Client: An isoleucine on a target helix, with alanines, a methionine and basic residues nearby, marks this site on cyclic pyranopterin monophosphate synthase.

The target is: MAEAGLTHLNERGEAHIVDIGDKASTKRRAVAQARVIAQPATVTAILGGSLKKGDALAVARIAGIMAAKKTSELIPLCHPIPLTKVSVEISAESDTTIRIEATAETTGQTGVEMEALVAASTAALTLYDMAKAIDRAIVVTDICVLEKSGGKSGDFTRTP

The starting minibinder is: GEEDEDFFEYIYNKLLRLLDLLDDAESEEALEEVEKAAEESLKEVEKRAKELLENAGDEETEEGFEDFRKVLENLLEKARERRRERQ

The predicted pose of the binder on its target:
């Protein structure tokens, strides 16, 4: 516990070594965001399900959820976490922007913000992959944690 | 549960394969194979979803089955449409 507190931050941003020694098992929740920026016709095609490869929203949600469950295989310092909930919401934010919001939950000693980030990111990349034939300039952006709760360090909510 | 997660991974990999096969299909025979495989996968998803209902499954699991059904139904419709266009 004390040694973990000494390595909780660096000058380039927040980096926190996971310390699970004597932490209480609590409900842990995180919400992450991603945005997909594309031409209006591409956004319409993604949301309307008219892409050649099928229902982009359903495929992206599935891909995001499956990726969250495999986060420890993608992010080497993450331990496997038994998720009790993963959900991905995809919606139009504007004519050129699709917003993705992923929620991950567990009961345990470790937060799930990485799982939420991986879910949102992979859903965004899946939309890119399905639409790249009609829009090669798609941008995936604004990947970040929006909310995090249940940890000893207190809750986090991103301010606009 | 763990058995539901194993099924989701199984059907997800099968779905990804079917999407690729549909995209690559250039013959009536290939489209027919995609259609049949999609129909079989839909039956598997619906059977497992029915078992979930009988075992008091959770909301997240139900949403997962619904998404798989939507994608498989869309894939099946596209395969059928392409077959009709070739006739």
């Amino acid at each position: 516990m004390a040694e973990a507190g000494l390595t909780h931050l660096n000058e380039r941003g927040e980096a926190h070594i996971v310390d699970i020694g004597d932490k209480a098992s609590t409900k842990r929740r995180a919400v992450a965001q991603a945005r997909v920026i594309a031409q209006p016709a591409t956004v319409t095609a993604i949301l309307g399900g008219s892409l050649k490869k099928g229902d982009a929203l359903a495929v992206a949600r599935i891909a995001g959820i499956m990726a969250a469950k495999k986060t420890s295989e993608l992010i080497p310092l993450c331990h496997p976490i038994p998720l009790t909930k993963v959900s991905v919401e995809i919606s139009a934010e504007s004519d050129t922007t699709i917003r993705i919001e992923a929620t991950a939950e567990t009961t345990g000693q470790t937060g799930v913000e990485m799982e939420a980030l991986v879910a949102a990111s992979t859903a965004a990349l899946t939309l890119y992959d399905m639409a790249k034939a009609i829009d090669r300039a798609i941008v995936v952006t604004d990947i970040c944690v929006l909310e995090k709760s249940g940890g000893k360090s207190g809750d986090f909510t991103r301010t606009p | 549960g763990e058995e539901d997660e194993d099924f989701f991974e199984y059907i997800y990999n099968k779905l990804l394969r079917l999407l690729d096969l549909l995209d690559d299909a250039e013959s009536e025979e290939a489209l027919e194979e995609v259609e049949k495989a999609a129909e079989e996968s839909l039956k598997e998803v619906e059977k497992r979803a029915k078992e979930l209902l009988e075992n008091a499954g959770d909301e997240e699991t139900e949403e997962g089955f619904e998404d798989f059904r939507k994608v498989l139904e869309n894939l099946l419709e596209k395969a059928r449409e392409r077959r009709r266009e070739r006739q």

How do they meet?

Consultant: That isoleucine, Ile62, lies against binder Tyr12 on helix 1 and Asp67 and Phe68 on helix 3. All structures and changes in binding here come from computation, not measurement.

Client: Would you expect the binder mutations Tyr12→Trp, Asp67→Tyr and Phe68→Leu to destabilise the complex?

Consultant: Yes, it is predicted to be less stable, so the start remains the incumbent, our running best. All three original residues touch target Ile62, and tyrosine cannot keep Asp67's salt bridge to target Arg61. No reliable pose emerges to show new contacts.

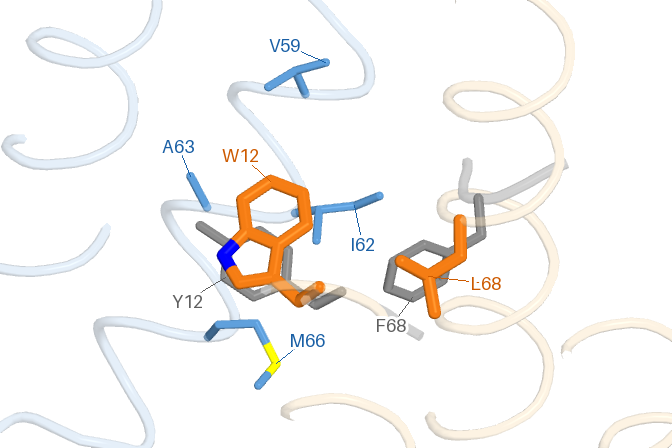
Tyr12→Trp and Phe68→Leu near target Ile62 and Met66, with old side chains gray, new ones orange and target residues blue. Only one of the repeated predictions is pictured each time, with dashes for its possible hydrogen bonds; only those that persist from model to model count as bonds in the text.

Client: Do Asp23→Trp, Glu60→Tyr, Val71→Trp and Lys78→Thr compromise binding relative to the incumbent?

Consultant: Yes, predicted binding suffers, and they are dropped. Binder Glu60 hydrogen-bonds to the backbone of target Val86, while Val71 rests against target Ala58 and Val59. Tryptophan may be too bulky at 71, though the variant's placement is uncertain.

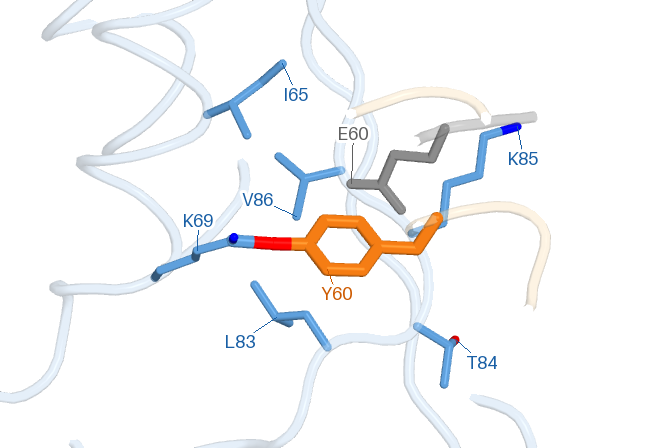
Glu60→Tyr near target Lys85 and Val86.

Client: Do Glu60→His, Leu75→Ile and Lys78→Arg do anything to binding at all?

Consultant: Yes, they strengthen it in the model and are kept. His60 only grazes target Val86, losing the hydrogen bond; position 75 stays off the interface; and Arg78 brushes target Lys52 and Lys53 instead of Lys52 and Gly54. These contacts don't explain the gain.

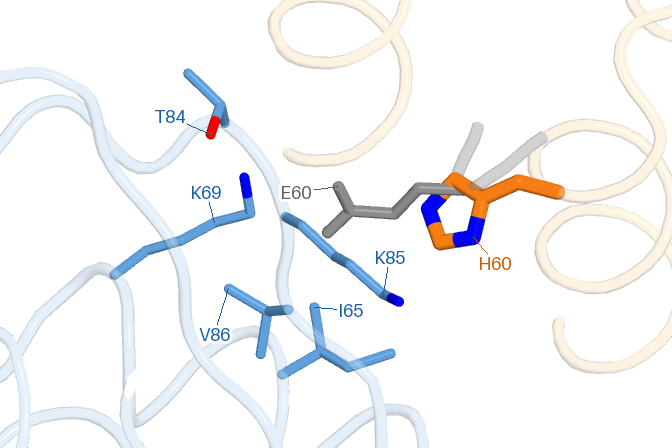
Glu60→His beside target Lys85 and Val86.

Client: Would you expect Glu5→Arg and Asn74→Leu to destabilise the complex?

Consultant: Yes, severe destabilisation is predicted, so neither stays. Glu5 lightly touches target Lys69 and Leu83, and Asn74 skims target Lys53 and Gly54. Arginine might repel Lys69, but there is no dependable structure to check.

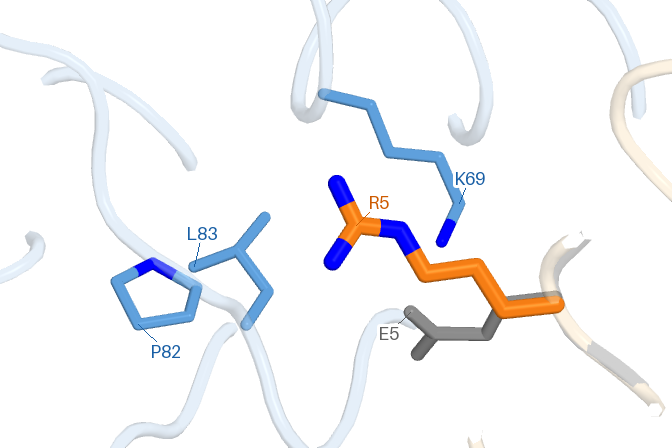
Glu5→Arg, overlaid on the earlier design's pose, near target Lys69 and Leu83.

Client: Do Phe68→Arg and Arg78→Gly compromise binding?

Consultant: Yes, computed binding falls sharply, and the incumbent stands. The new arrangement is unresolved, but a charge probably suits target Ile62 poorly compared with a phenyl ring, and glycine removes the side chain reaching target Lys52 and Lys53.

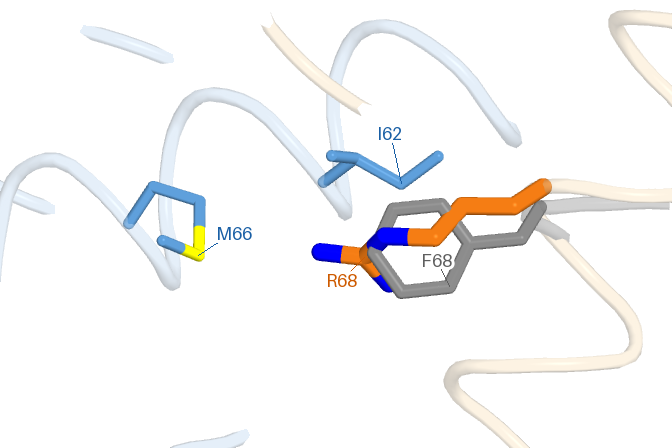
Phe68→Arg near target Ile62 and Met66.

Client: Do Tyr12→Phe, Asn13→Gln and Val71→Asp do anything to binding?

Consultant: Yes, they are predicted to weaken it greatly and are discarded. Asn13 has no lasting contact, and phenylalanine retains a ring for target Ile62 and Met66. I suspect the cost of burying aspartate against target Ala58 and Val59, although the variant cannot be placed confidently.

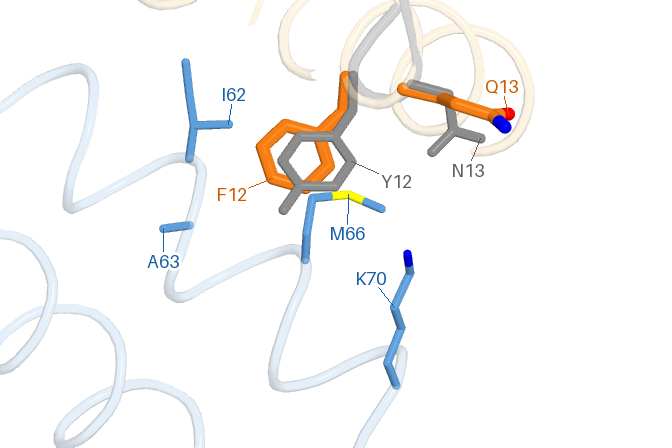
Tyr12→Phe and Asn13→Gln, overlaid on the earlier design's pose, near target Ile62 and Met66.

Client: Would you expect Leu15→Val and Leu19→Met to destabilise the complex?

Consultant: No, it is predicted to be much more stable, and this becomes the incumbent. On helix 1, position 15 gives up a faint contact with target Ile62, while Met19 reaches target Val59, which leucine does not. Binder Tyr12 also gains target Ala63. Longer, flexible methionine plausibly extends the hydrophobic interface, though either mutation may contribute.

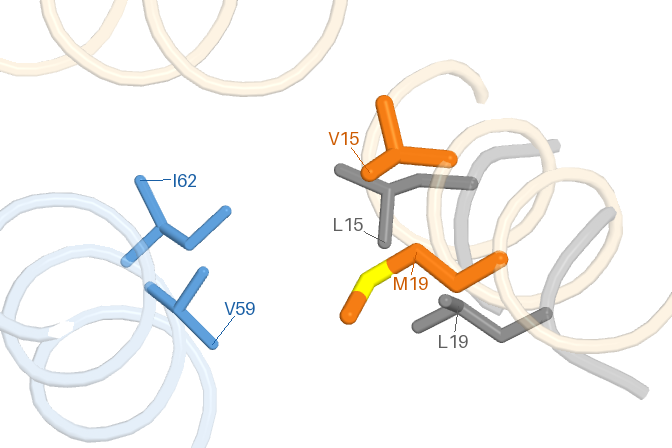
Leu19→Met and Leu15→Val near target Val59 and Ile62.

Client: Do Glu5→Asp, Asp20→Lys, Glu62→Ile and Gly64→Ala compromise binding?

Consultant: No, this step is a predicted improvement and carries forward. Asp5 forms a salt bridge with target Lys69, where Glu5 by now has no stable contact. Ala64 adds a light touch on target Ile65 and may steady helix 3. Binder positions 20 and 62 stay clear of the target, and Asp67 loses its packing against target Ile62.

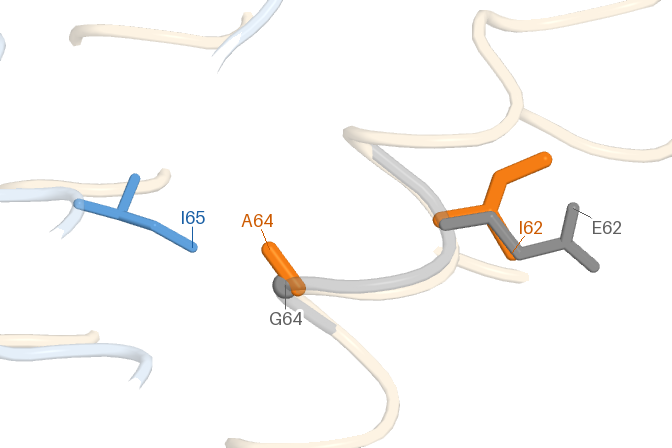
Gly64→Ala and Glu62→Ile with target Ile65.

Client: Do Asp58→Glu, Ala64→Glu and Asn74→Tyr affect binding at all?

Consultant: Yes, modelled binding weakens, so they are dropped. Glu58 loses a slight contact with target Thr84, and Glu64 presses against nonpolar target Ile65. Tyr74 keeps target Gly54 and adds Lys53 and a hydrogen bond to the Lys52 backbone, but binder Arg78 loses its hold on Lys53. That loss, or the charge at 64, may outweigh the additions.

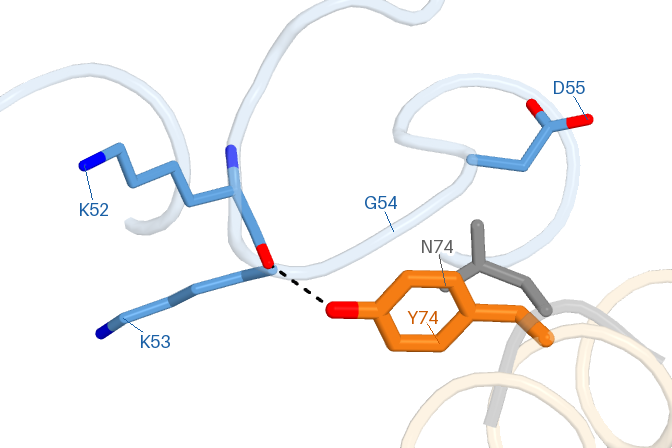
Asn74→Tyr beside target Lys52, Lys53 and Gly54.

Client: Would you expect Leu16→Lys, Lys70→Arg and Asn74→Ser to destabilise the complex?

Consultant: No, stabilisation is expected, and all three stay. Position 16 has no persistent contact either way. Arg70, like the lysine, lies against target Ala58 near positively charged Arg61. Ser74 only skims target Gly54 and Asp55, where asparagine sits firmly against Gly54. The contacts offer no clear reason.

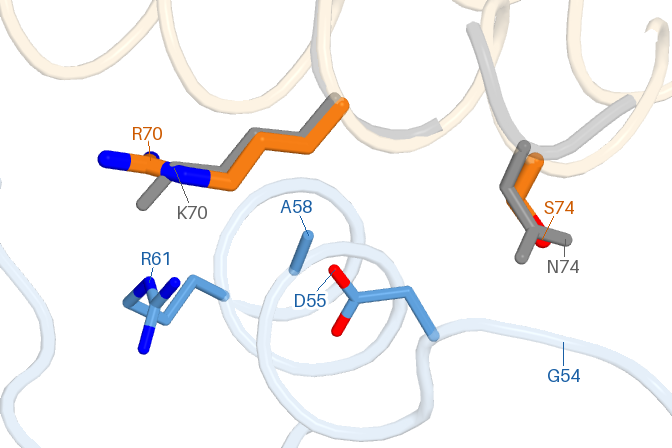
Lys70→Arg and Asn74→Ser near target Gly54, Ala58 and Arg61.

Client: Do Asp23→Glu, Glu35→Ile and Arg70→Lys compromise binding?

Consultant: No, predicted binding roughly matches the incumbent, which stays. Glu23 turns a glancing contact with target Lys53 into a salt bridge, perhaps too exposed to water to add much. Position 35 is off the interface, and lysine at 70 keeps arginine's contacts.

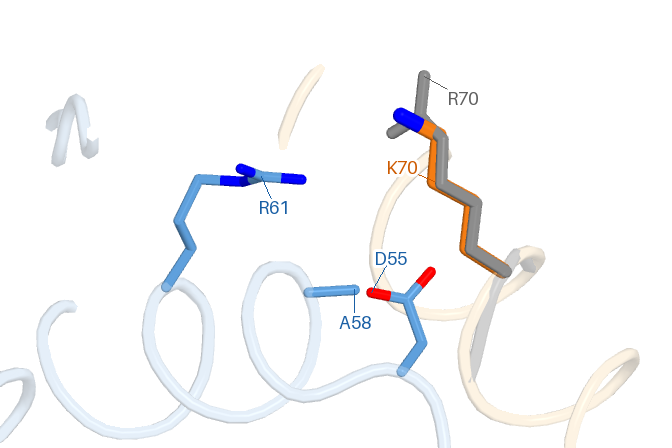
Arg70→Lys near target Ala58 and Arg61.

Client: Do Asp67→Asn, Ser74→Pro and Arg78→Lys do anything to binding?

Consultant: Yes, they weaken it in the model and are set aside. At 67, the salt bridge to target Arg61 becomes a hydrogen bond. Lys78 loses arginine's hydrogen bonds to the backbone of target Lys52 and Lys53. Pro74 loses touch with that loop and may distort helix 3. Any of these could matter.

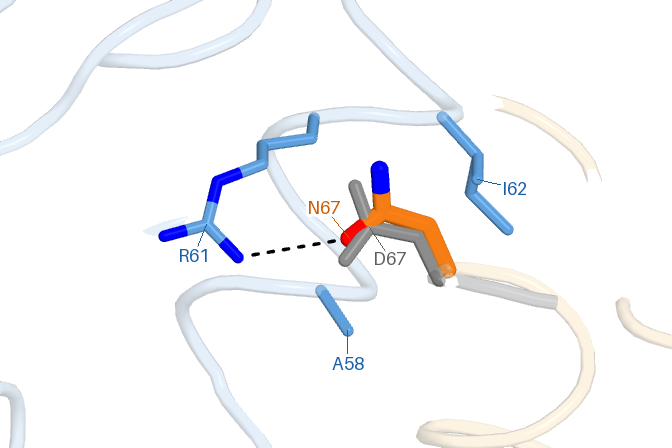
Asp67→Asn near target Ala58, Arg61 and Ile62.

Client: Would you expect Asp67→Arg, Phe68→Met, Val71→Ile and Arg78→Leu to destabilise the complex?

Consultant: Yes, the predicted loss is large, and none is kept. With no trustworthy pose, I can only infer why: Arg67 would face target Arg61 with a like charge, and leucine's side chain cannot hydrogen-bond to the target loop. The other two may disturb packing around target Val59 and Ile62.

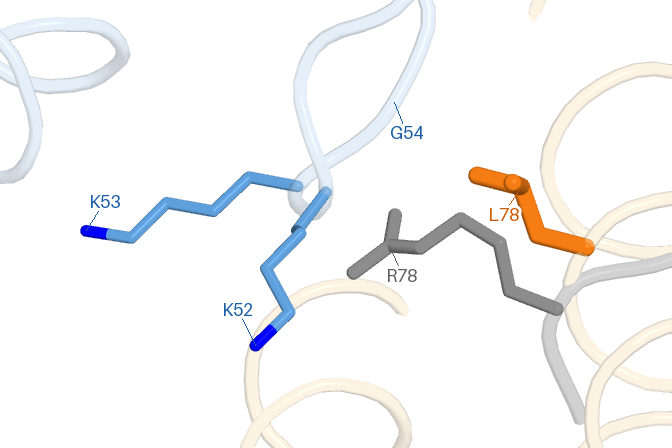
Arg78→Leu beside target Lys52, Lys53 and Gly54.

Client: Do Lys47→Asp and Glu85→Ala compromise binding?

Consultant: No, computed binding is about the same, and the incumbent remains. These positions, on binder helices 2 and 3, have no lasting target contact before or after, which probably explains it.

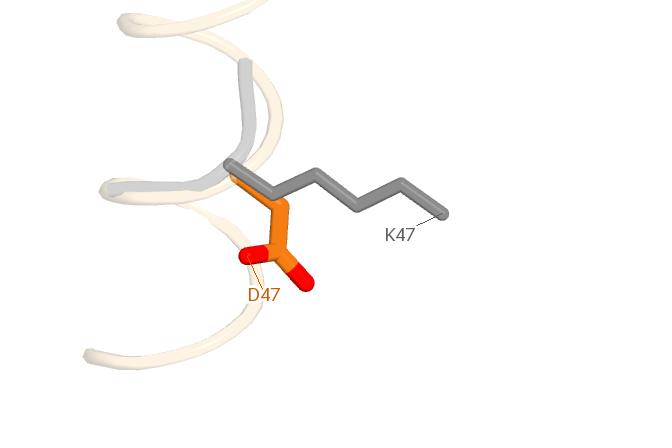
Lys47→Asp, with no target residue close enough to draw.

Client: Do Tyr12→Trp, Asp67→Ser and Phe68→Leu change binding at all?

Consultant: Yes, predicted binding is far weaker, so they are dropped. Trp12 keeps tyrosine's partners, but Ser67 trades the salt bridge with target Arg61 for contact with Ile62, which Leu68 now scarcely reaches. Binder Phe8 also loses target Ile65 and Lys69. Lost charge pairing and looser packing may both contribute.

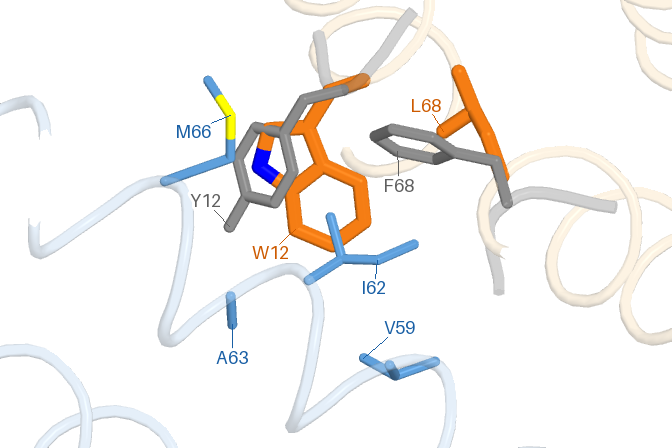
Tyr12→Trp and Phe68→Leu near target Ile62, Ala63 and Met66.

Client: Which design comes out best?

Consultant: The incumbent from step 10, which also carries the mutations of steps 3, 7 and 8, is predicted to bind far better than the start.

Its sequence is: GEEDDDFFEYIYNKVKRLMKLLDDAESEEALEEVEKAAEESLKEVEKRAKELLENAGDEHTIEAFEDFRRVLESILERARERRRERQ

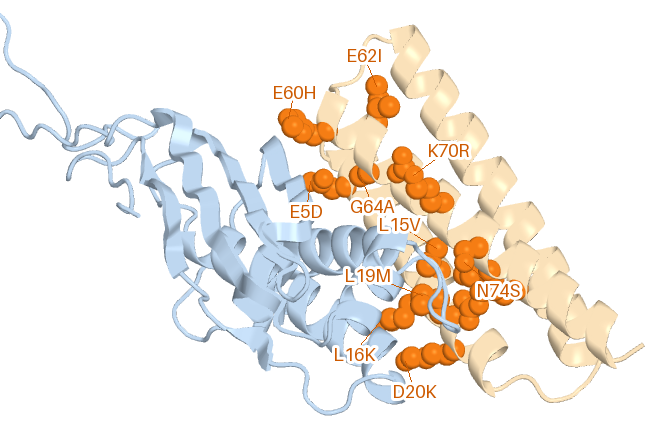
The final complex, with the target pale blue, the binder pale orange and side chains that differ from the start as orange spheres.

Client: What does this target want from a binder?

Consultant: The predictions favor a hydrophobic core: aromatic binder Phe8, Tyr12 and Phe68 around target Ile62, flexible Met19 against target Val59, and compact Val71 over target Ala58 and Val59. Around it, they favor acidic Asp5, Glu9 and Asp67, paired with target Lys69, Lys70 and Arg61 respectively. At the edges, binder Arg78 hydrogen-bonds to the backbone of target Lys52 and Lys53, and binder His60 to target Lys85.

They disfavor variants that remove the acid at 67, replace Phe68 or Arg78, put bulk or charge at 71, or introduce arginine at 5 or glutamate at 64. Every step combines mutations, so each single-position preference remains an inference.